The target is the THUMP domain of tRNA sulfurtransferase from Salmonella heidelberg.

Target sequence: LAIRDALTRIPGIHHILEVEDVPFTDMHDIFEKALAQYREQLEGKTFCVRVKRRGKHEFSSIEVERYVGGGLNQHIESARVKLTNPDVTVHLEVEDDRLLLIKGR

Starting antibody Fv, numbered sequentially along each chain: VH: QVQLVQSGAEVKKPGSSVKVSCKASGYSFSTRFFHWVRQAPGQGLEWMGEILPIFGMLDYNQRFKGRVTITADESTSTAYMELSSLRSEDTAVYYCARNRSTNLFYMDIWGQGTLVTVSS VL: DIVMTQTPLSLSVTPGQPASISCRSSQSLVDDNGDTYLHWYLQKPGQSPQLLIYEASDRASGVPDRFSGSGSGTDFTLKISRVEAEDVGVYYCMQFLQRPLTFGQGTKLEIK

This is the structural model for those sequences.
Amino acid sequence: LAIRDALTRIPGIHHILEVEDVPFTDMHDIFEKALAQYREQLEGKTFCVRVKRRGKHEFSSIEVERYVGGGLNQHIESARVKLTNPDVTVHLEVEDDRLLLIKGR
Amino acid sequence: QVQLVQSGAEVKKPGSSVKVSCKASGYSFSTRFFHWVRQAPGQGLEWMGEILPIFGMLDYNQRFKGRVTITADESTSTAYMELSSLRSEDTAVYYCARNRSTNLFYMDIWGQGTLVTVSS
Amino acid sequence: DIVMTQTPLSLSVTPGQPASISCRSSQSLVDDNGDTYLHWYLQKPGQSPQLLIYEASDRASGVPDRFSGSGSGTDFTLKISRVEAEDVGVYYCMQFLQRPLTFGQGTKLEIK
């Protein structure tokens, strides 16, 4: 029995949220990491990007959302941006120079 | 150091088109938004639209009803704005602008402006 | 479109005296992350606009500390603690929360 199986049997736990913590250098680097992580999940899907930020940056959350969303839309030809009720929400958390990629299960 | 150098002043007749160029030097061209802003004589600033060259992302102020076409040439680091079906009300100084950093919302680097005069 | 309204539209100030310019937006410019989507620009006579204050309160590089910005939500203020001759020009607020990007009407500052 894997530890993950044991955690899913605890009353009150609905999902185990997987995250990946990676460094980033700039907004374009955030896009590249998101593309690598979400390419397969987004094929044939509608999506939006939602960003949470902690710390001081030279960009705002909306600008990261627009940059990453635009790049994903261009590089994943079968995906389309949809701001309301998309098939997939790409969650990004940006803290200082670290990026947290929140995976679906 | 980033500089934005625009094409020279133009005099146009009503109904014609004008294409203004904005050549960027210094920093990377493709990963920055380029904005076009105009200013009629004695009037305020009006945002016309933008392009992010690396993704071909465009957004236009719909006030211009599709008369504006914004393009970019990555090989020459040049952004363009074309305004068609010119009217006398389009007489204005046209500015290109972009940010210095990776930050997409600061128009802190501006071209010198291009005067377009529309008269018969 | 987000409407940006500046007051006053014209301001005449004795050198050394303070000046204050108000900017009001038709909707909040602060998002759920606390980011503020408001800039101030100065256009000196015969020149291109230049960034003065970004994100409501942060001075752009090279801007003297006599300039300050404040405000939140829909109401923003630019203050000049002691007006100097070089401050003459037209001041614009601008929102960048959503497209189209929109400017206030401008406030012309003159020396009395």

All structures and outcomes described here are computed predictions, and none comes from a binding experiment.

What happens when light-chain position 37 changes from Y to S and position 99 from R to D?

The variant is predicted to bind worse, so the starting antibody remains the working design. Light-chain D99 replaces a like-charge encounter with a salt bridge to target R66. The short S37, however, loses the tyrosine's hydrogen bond to target S60 and most of its contact with I62, and the pose shifts. These losses may outweigh the improved charge pairing.

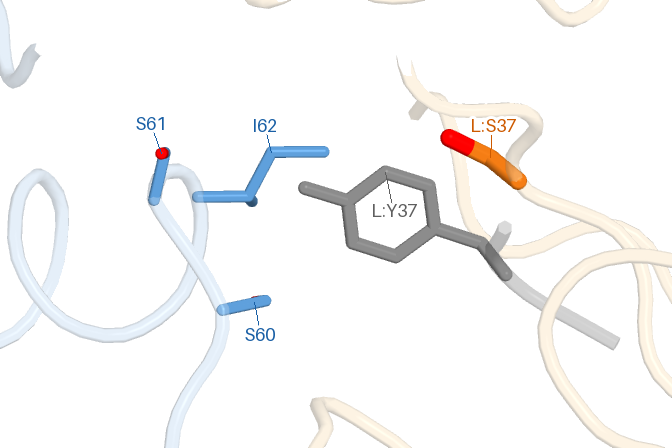
Light-chain Y to S at position 37 beside target S60, S61 and I62, with the old side chain gray, the new one orange and target residues blue. Each close-up shows one of several predicted models, with close polar atoms joined by dashes; the text goes by what most predictions agree on, which may be fewer bonds.

How about heavy-chain T to I at position 102 and F to P at 105, with light-chain T to S at 36?

This combination is predicted to bind worse and is dropped. Heavy-chain I102 leaves target D26 for M27, E58 and F59, while P105 meets S60 instead of F59 and E63. Light-chain position 36 has no steady contact either way, but light-chain D58 loses its salt bridge to target K56, which may contribute.

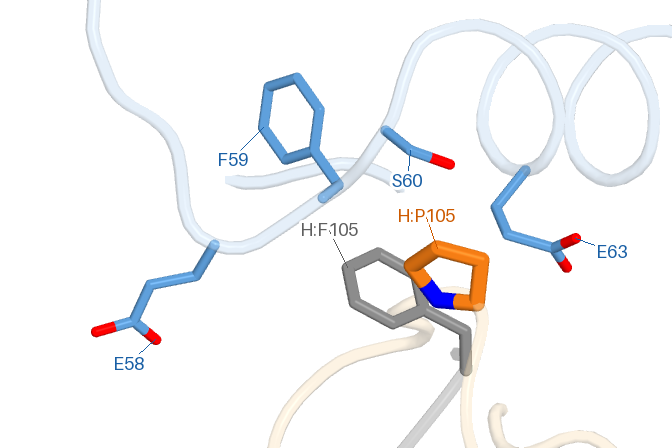
Heavy-chain F to P at position 105, with target E58, F59, S60 and E63.

What follows from heavy-chain T to R at position 31 and L to F at 104, plus light-chain F to T at 96?

The result is predicted to bind better and becomes the working design. Heavy-chain R31 rests against target H28, which threonine only grazed, and F104 reaches E58, where leucine had no steady partner. Light-chain T96 gives up packing against target E63, while heavy-chain F105 gains Y67. The larger heavy-chain side chains plausibly fill gaps, though no change is tested alone.

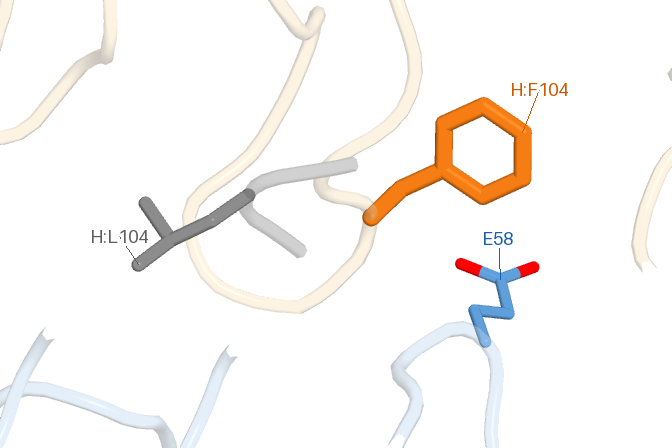
Heavy-chain L to F at position 104, next to target E58.

What if the heavy chain takes P to L at position 53, T to P at 102, F to P at 105 and Y to G at 106?

Predicted binding is about the same, and the working design stays. Heavy-chain P105 keeps target F59 and E63 but loses M27 and Y67, while the other changed positions make little or no contact. New contacts, including heavy-chain F33 against target Y67, may compensate.

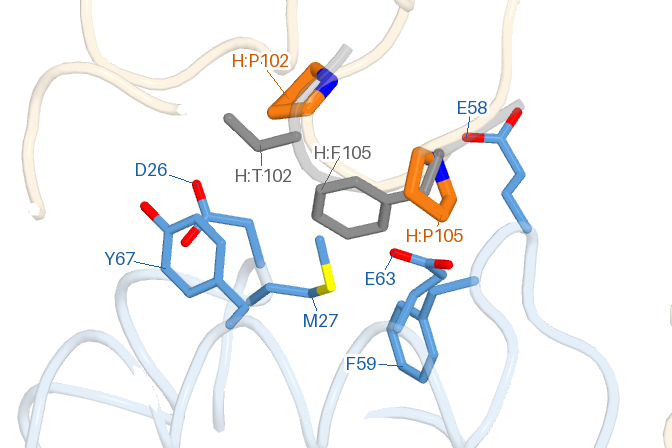
Heavy-chain F to P at 105 and T to P at 102, near target D26, M27, F59 and E63.

How does the antibody fare with heavy-chain N to G at position 99 and F to P at 105, plus light-chain L to F at 97?

It is predicted to bind far worse, and the changes are discarded. Heavy-chain P105 retains only target E63, heavy-chain N103 and F104 lose their packing against F59 and E58, and light-chain 97 still just brushes I62. Heavy-chain position 99 has no steady target contact, but a flexible glycine there might unsettle its loop, CDR-H3.

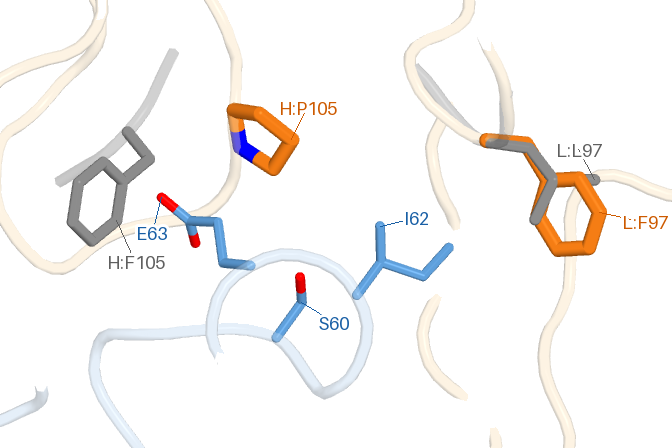
Heavy-chain F to P at 105 and light-chain L to F at 97, with target S60, I62 and E63.

What comes of heavy-chain T to I at position 102 and F to P at 105, with light-chain L to F at 97?

This variant is predicted to bind worse and is not kept. Heavy-chain I102 and light-chain F97 settle against target M27 and I62, respectively, but heavy-chain P105 loses M27, F59 and Y67. Hydrogen bonds to target Q74, V51 and S61 also disappear, perhaps costing more than the new hydrophobic contacts supply.

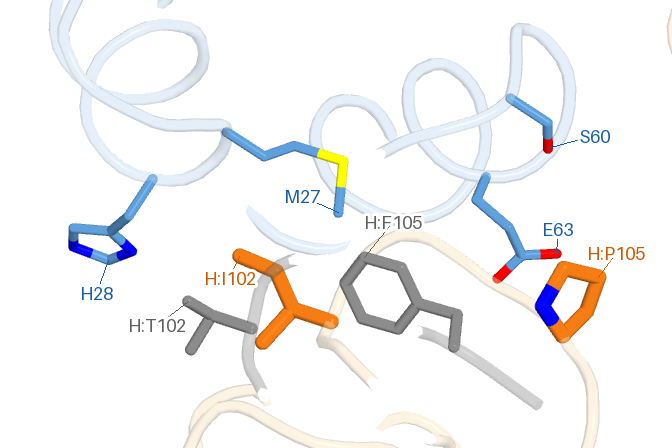
Heavy-chain F to P at 105 and T to I at 102, with target M27, H28, S60 and E63.

What about heavy-chain M to N at position 57, T to W at 102 and N to K at 103, alongside light-chain D to W at 58?

The set is predicted to bind far worse and is rejected. In a shifted pose, heavy-chain W102 occupies the target patch that heavy-chain F105 had covered: M27, F59, E63 and Y67. Heavy-chain N57 and K103 find backbone partners in target R66 and E58, but the bond from position 103 to the M27 backbone goes, as does the light-chain salt bridge to K56. The bulky W102 may be rearranging its loop.

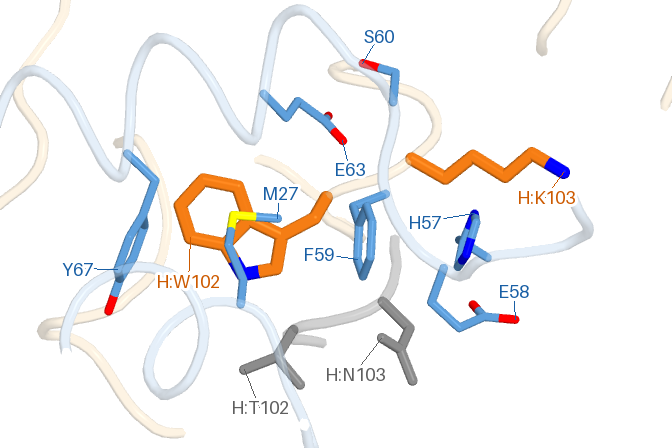
Heavy-chain N to K at 103 and T to W at 102, among target M27, E58, F59, E63 and Y67.

What is the effect of heavy-chain R to Q at position 31 with light-chain Y to E at 37?

The variant is predicted to bind about as well as the working design, which stays in place. Heavy-chain Q31 still lies against target H28, suggesting that this contact needs no positive charge. Light-chain E37 loses the ring's packing and the bond to the target I62 backbone, but hydrogen-bonds to S60, which serine did not. Light-chain D31 takes up contact with target I62.

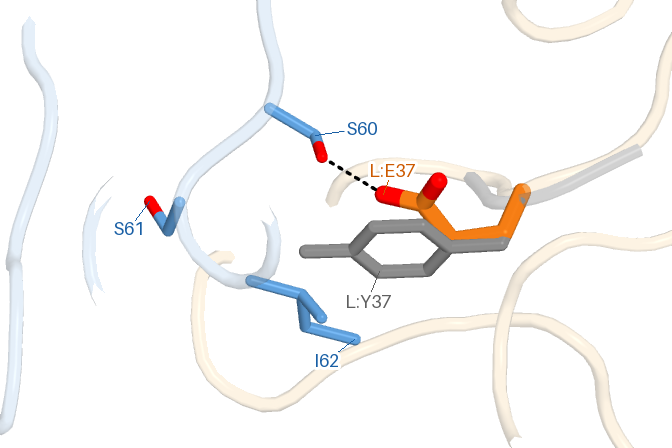
Light-chain Y to E at position 37, beside target S60, S61 and I62.

What do heavy-chain T to I at position 102 and F to P at 105 do as a pair?

Together they give an antibody predicted to bind worse, so neither is kept. Heavy-chain I102 gains target D26, H28 and Y67, while P105 trades M27 and Y67 for E58. Hydrogen bonds to target Q74 and V51 are again lost. The pair falls short with or without light-chain F97, so that residue is not needed for the decline.

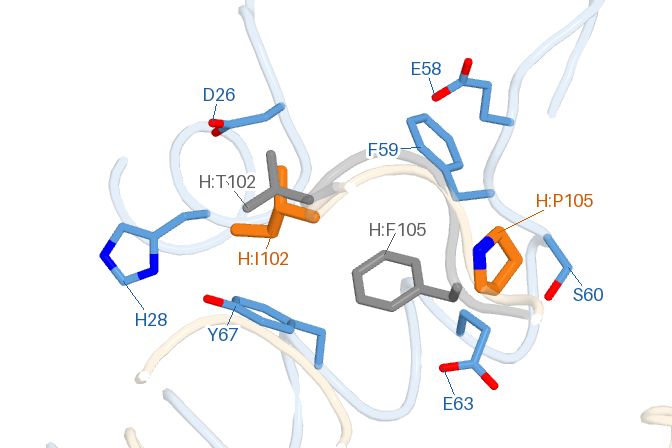
Heavy-chain F to P at 105 and T to I at 102, with target D26, H28, F59, E63 and Y67.

And heavy-chain N to G at position 99 and T to I at 102, with light-chain L to F at 97?

The antibody is predicted to bind far worse, leaving the working design unchanged. Heavy-chain I102 reaches target M27 and Y67, and light-chain F97 meets I62, but heavy-chain F105 loses M27 and F55 loses G70. Both trials with heavy-chain G99 show large declines, which suggests, without proving, that the asparagine supports the loop's shape.

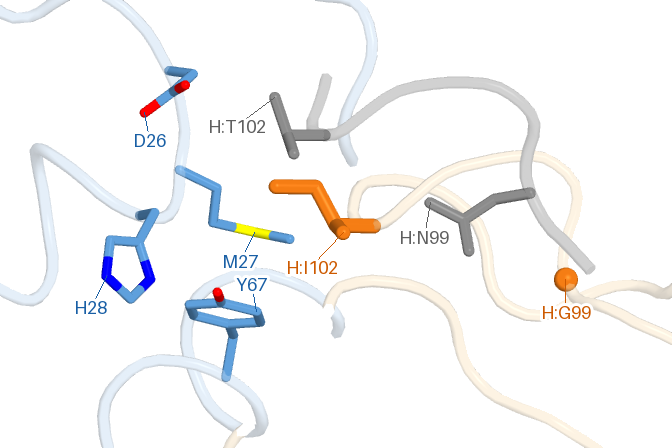
Heavy-chain T to I at 102 and N to G at 99, with target D26, M27, H28 and Y67.

What happens with heavy-chain S to G at position 28, P to L at 53, T to I at 102 and D to S at 108?

This version is predicted to bind slightly better, and all four changes enter the working design. Heavy-chain I102 nestles against target D26, M27 and H28, where threonine made only glancing contact. The other three positions have no steady target contact. Isoleucine's larger nonpolar surface may help, but it also appears in variants that fared worse, so any benefit seems to depend on its surroundings.

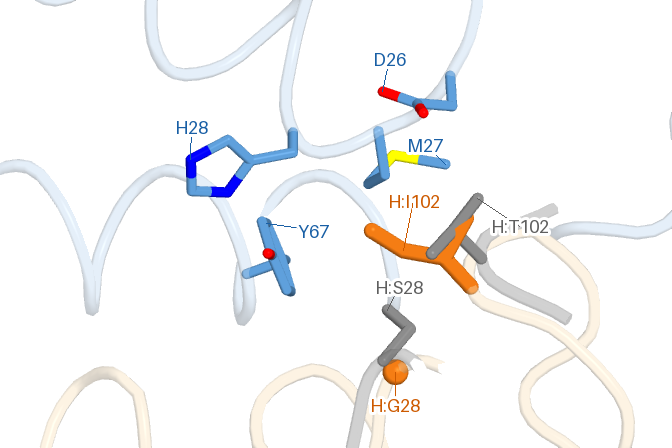
Heavy-chain T to I at 102 and S to G at 28, with target D26, M27, H28 and Y67.

How do heavy-chain R to S at position 31, E to I at 50, L to V at 52 and M to H at 57 play out?

The variant is predicted to bind far worse and is set aside. It cannot be placed reliably on the target, so its contacts are unknown. Previously, heavy-chain E50 formed a salt bridge with target R66, while R31, L52 and M57 touched target H28, Y67, R66 and G70. Removing the charge while altering that packing is a plausible cause.

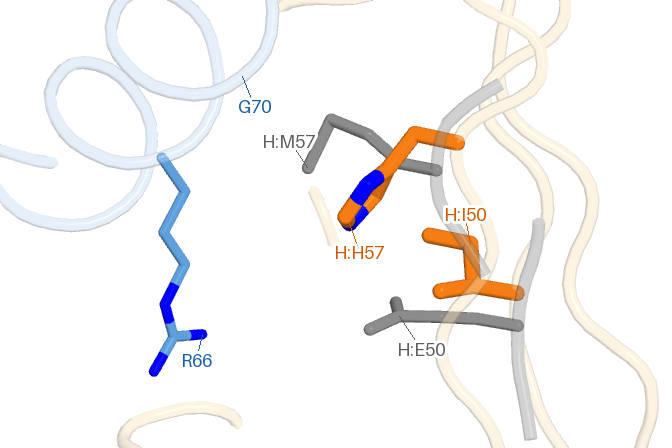
Heavy-chain M to H at 57 and E to I at 50, with target R66 and G70.

What if heavy-chain R to Q at position 31, M to G at 57 and I to K at 102 accompany light-chain N to Q at 33?

The result is predicted to bind worse and is not carried forward. Heavy-chain Q31 keeps target H28 and adds Y67, while K102 forms a salt bridge with D26 but leaves M27 and H28. Heavy-chain G57 has no side chain to reach target R66 and G70, and light-chain Q33 loses the hydrogen bond to S61. The new charge pair apparently cannot offset the losses.

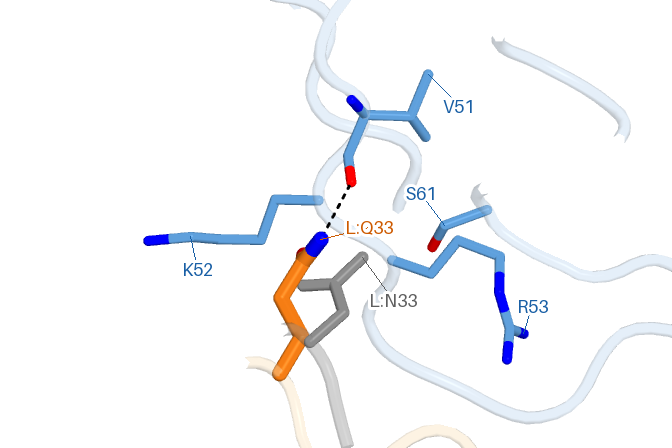
Light-chain N to Q at position 33, with target V51, K52, R53 and S61.

Where do heavy-chain I to V at position 102 and F to P at 105 lead, with light-chain T to V at 96 and L to F at 97?

Predicted binding hardly moves, so the working design stands. The smaller heavy-chain V102 loses target H28, and P105 exchanges Y67 for F59. Light-chain F97 gains firmer contact with target I62, while V96 stays marginal. New hydrogen bonds from heavy-chain N103 and Y106 to the target backbone may balance the lost packing.

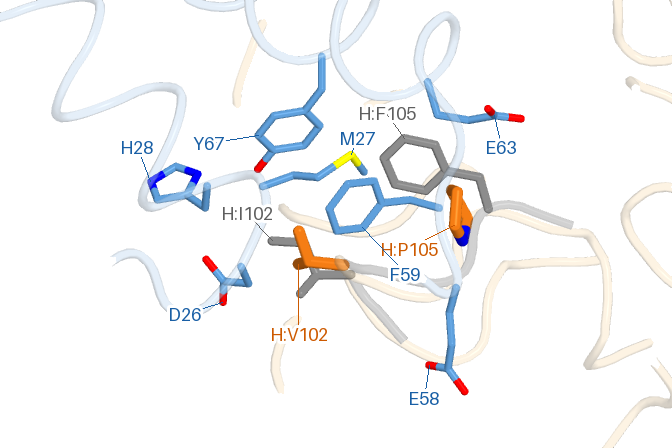
Heavy-chain F to P at 105 and I to V at 102, near target D26, M27, H28, F59 and E63.

What about heavy-chain N to F at position 103, F to E at 104 and F to K at 105?

With this loop the antibody is predicted to bind far worse, and the changes are dropped. Heavy-chain F103 cannot make asparagine's side-chain hydrogen bond to the target M27 backbone. Heavy-chain E104 sits against target E63, a potentially unfavorable meeting of acids, while K105 moves toward H57, E58 and F59. The salt bridge from heavy-chain R100 to target E58 also breaks.

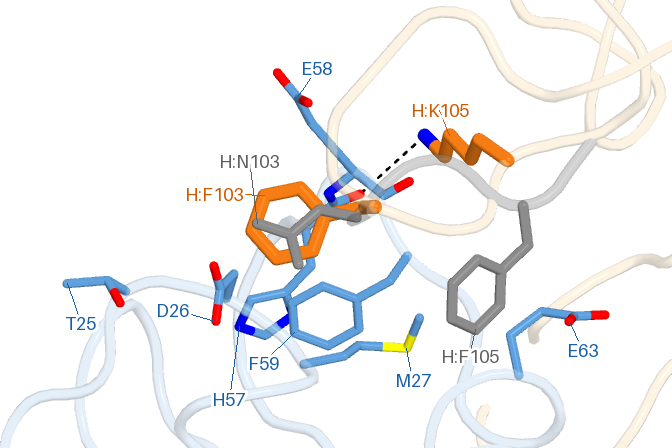
Heavy-chain N to F at 103 and F to K at 105, with target D26, M27, H57, E58 and F59.

What follows from light-chain D to L at position 35 and T to Y at 96?

The variant is predicted to bind far worse and is discarded. Light-chain D35 had a salt bridge to target R53 and hydrogen bonds to the side chain and backbone of S61. Nonpolar leucine can replace none of these and lies against target K56 and H57 instead. Losing that network is the likeliest cause, although light-chain Y96, which has no steady contact, could act indirectly.

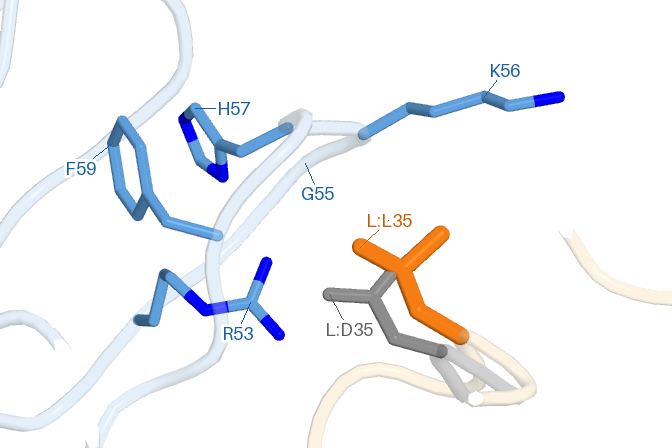
Light-chain D to L at position 35, near target R53, K56 and H57.

How does the heavy chain respond to F to M at position 55, I to Q at 102, F to M at 104 and F to K at 105?

This antibody is predicted to bind far worse, so the working design remains. Heavy-chain M55 covers less of the target's helical surface than the ring did, losing G70, Q74 and H75. Heavy-chain Q102 hydrogen-bonds to target D26 and M27, and the backbones of M104 and K105 bond to E63. Yet the pose shifts and heavy-chain E50 loses its salt bridge to target R66, suggesting that the replaced residues helped position the antibody.

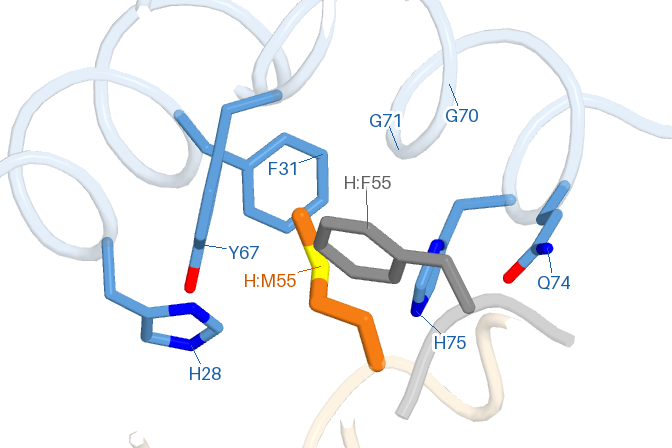
Heavy-chain F to M at position 55, among target H28, F31, Y67, G70, G71, Q74 and H75.

What comes of heavy-chain R to D at position 100, F to P at 105 and Y to Q at 106, plus light-chain L to F at 97?

The variant is predicted to bind much as before and is not adopted. Heavy-chain D100 loses the salt bridge to target E58, and P105 has no steady contact. In possible compensation, heavy-chain Q106 hydrogen-bonds to target E63, heavy-chain F104 gains H57, F59 and S60, and light-chain F97 leans on I62.

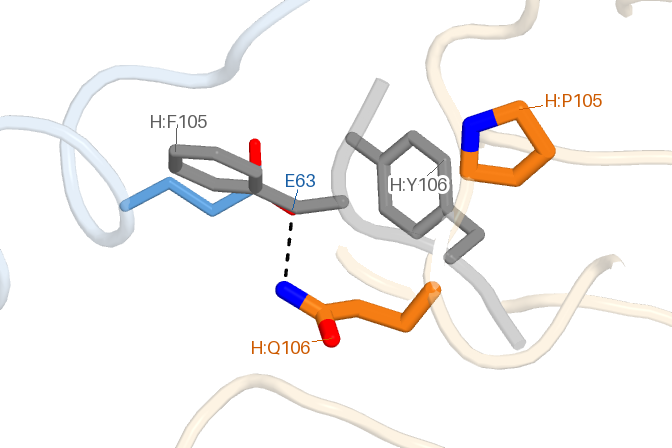
Heavy-chain F to P at 105 and Y to Q at 106, with target E63.

What happens with heavy-chain R to L at position 32 and F to P at 105?

The antibody is predicted to bind better, and both changes join the working design. Heavy-chain P105 keeps target E63 and trades M27 and Y67 for F59, while heavy-chain N103 and Y106 gain hydrogen bonds to the backbones of T25 and E58. Heavy-chain position 32 has no steady contact before or after. The contacts do not fully explain the gain, since the same bonds appeared earlier without one. Heavy-chain L32 may help the loop accommodate proline.

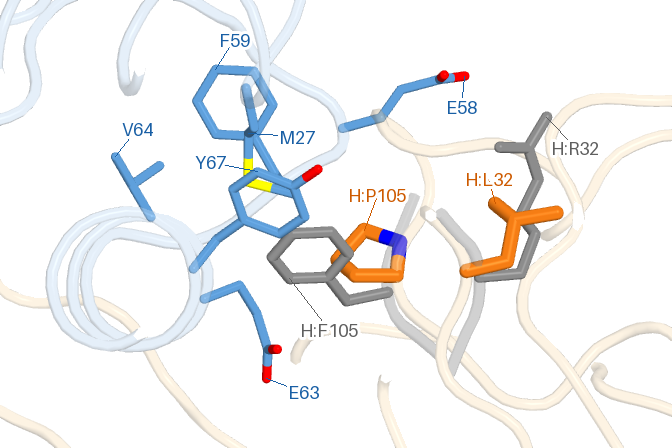
Heavy-chain F to P at 105 and R to L at 32, with target M27, E58, F59, E63 and Y67.

This working design is the best overall, with a confidently modelled interface, and is predicted to bind far better than the start. It carries heavy-chain G28, R31, L32, L53, I102, F104, P105 and S108, along with light-chain T96.

Final sequence: VH: QVQLVQSGAEVKKPGSSVKVSCKASGYGFSRLFFHWVRQAPGQGLEWMGEILLIFGMLDYNQRFKGRVTITADESTSTAYMELSSLRSEDTAVYYCARNRSINFPYMSIWGQGTLVTVSS VL: DIVMTQTPLSLSVTPGQPASISCRSSQSLVDDNGDTYLHWYLQKPGQSPQLLIYEASDRASGVPDRFSGSGSGTDFTLKISRVEAEDVGVYYCMQTLQRPLTFGQGTKLEIK

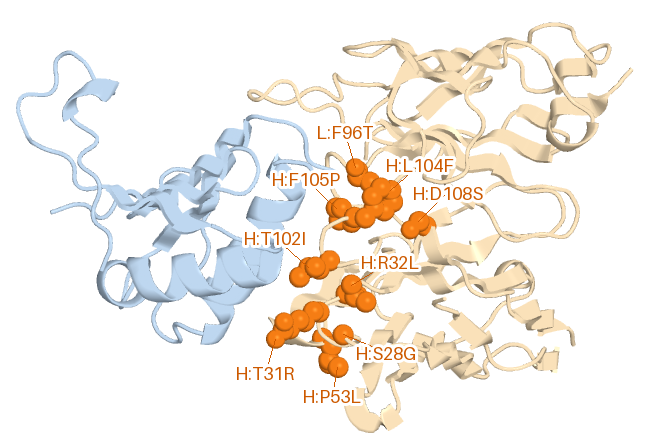
The final complex, with the target pale blue, the binder pale orange and side chains that differ from the start as orange spheres.

What, then, does this target want from a binder?

The predictions favor hydrophobic cover over its helices, bordered by well-matched polar groups, although the grouped changes make each residue's role an inference. Aromatic heavy-chain F55 spans target H28, F31, Y67, G70, G71 and H75, supported by nonpolar heavy-chain L52, M57 and I102. A long side chain at heavy-chain 31 reaches target H28, and acidic heavy-chain E50 and D59 pair with target R66.

Along the target's loops, the predictions favor heavy-chain N103 for bonding to the T25 and M27 backbones, and a ring at heavy-chain 104 against E58. Proline at heavy-chain 105 accompanies a gain only alongside heavy-chain L32. On the light chain, they favor acidic D35 facing target R53 and S61, the short amide N33 bridging target V51 and S61, and a side chain at 37 long enough to hydrogen-bond to target S60 or I62.

The predictions disfavor combinations that remove the acids at heavy-chain 50 or light-chain 35, put glycine at heavy-chain 99 or lysine at 105, or replace heavy-chain F55, M57 or N103. A new salt bridge does not rescue predicted binding in the variants that give up established packing and hydrogen bonds.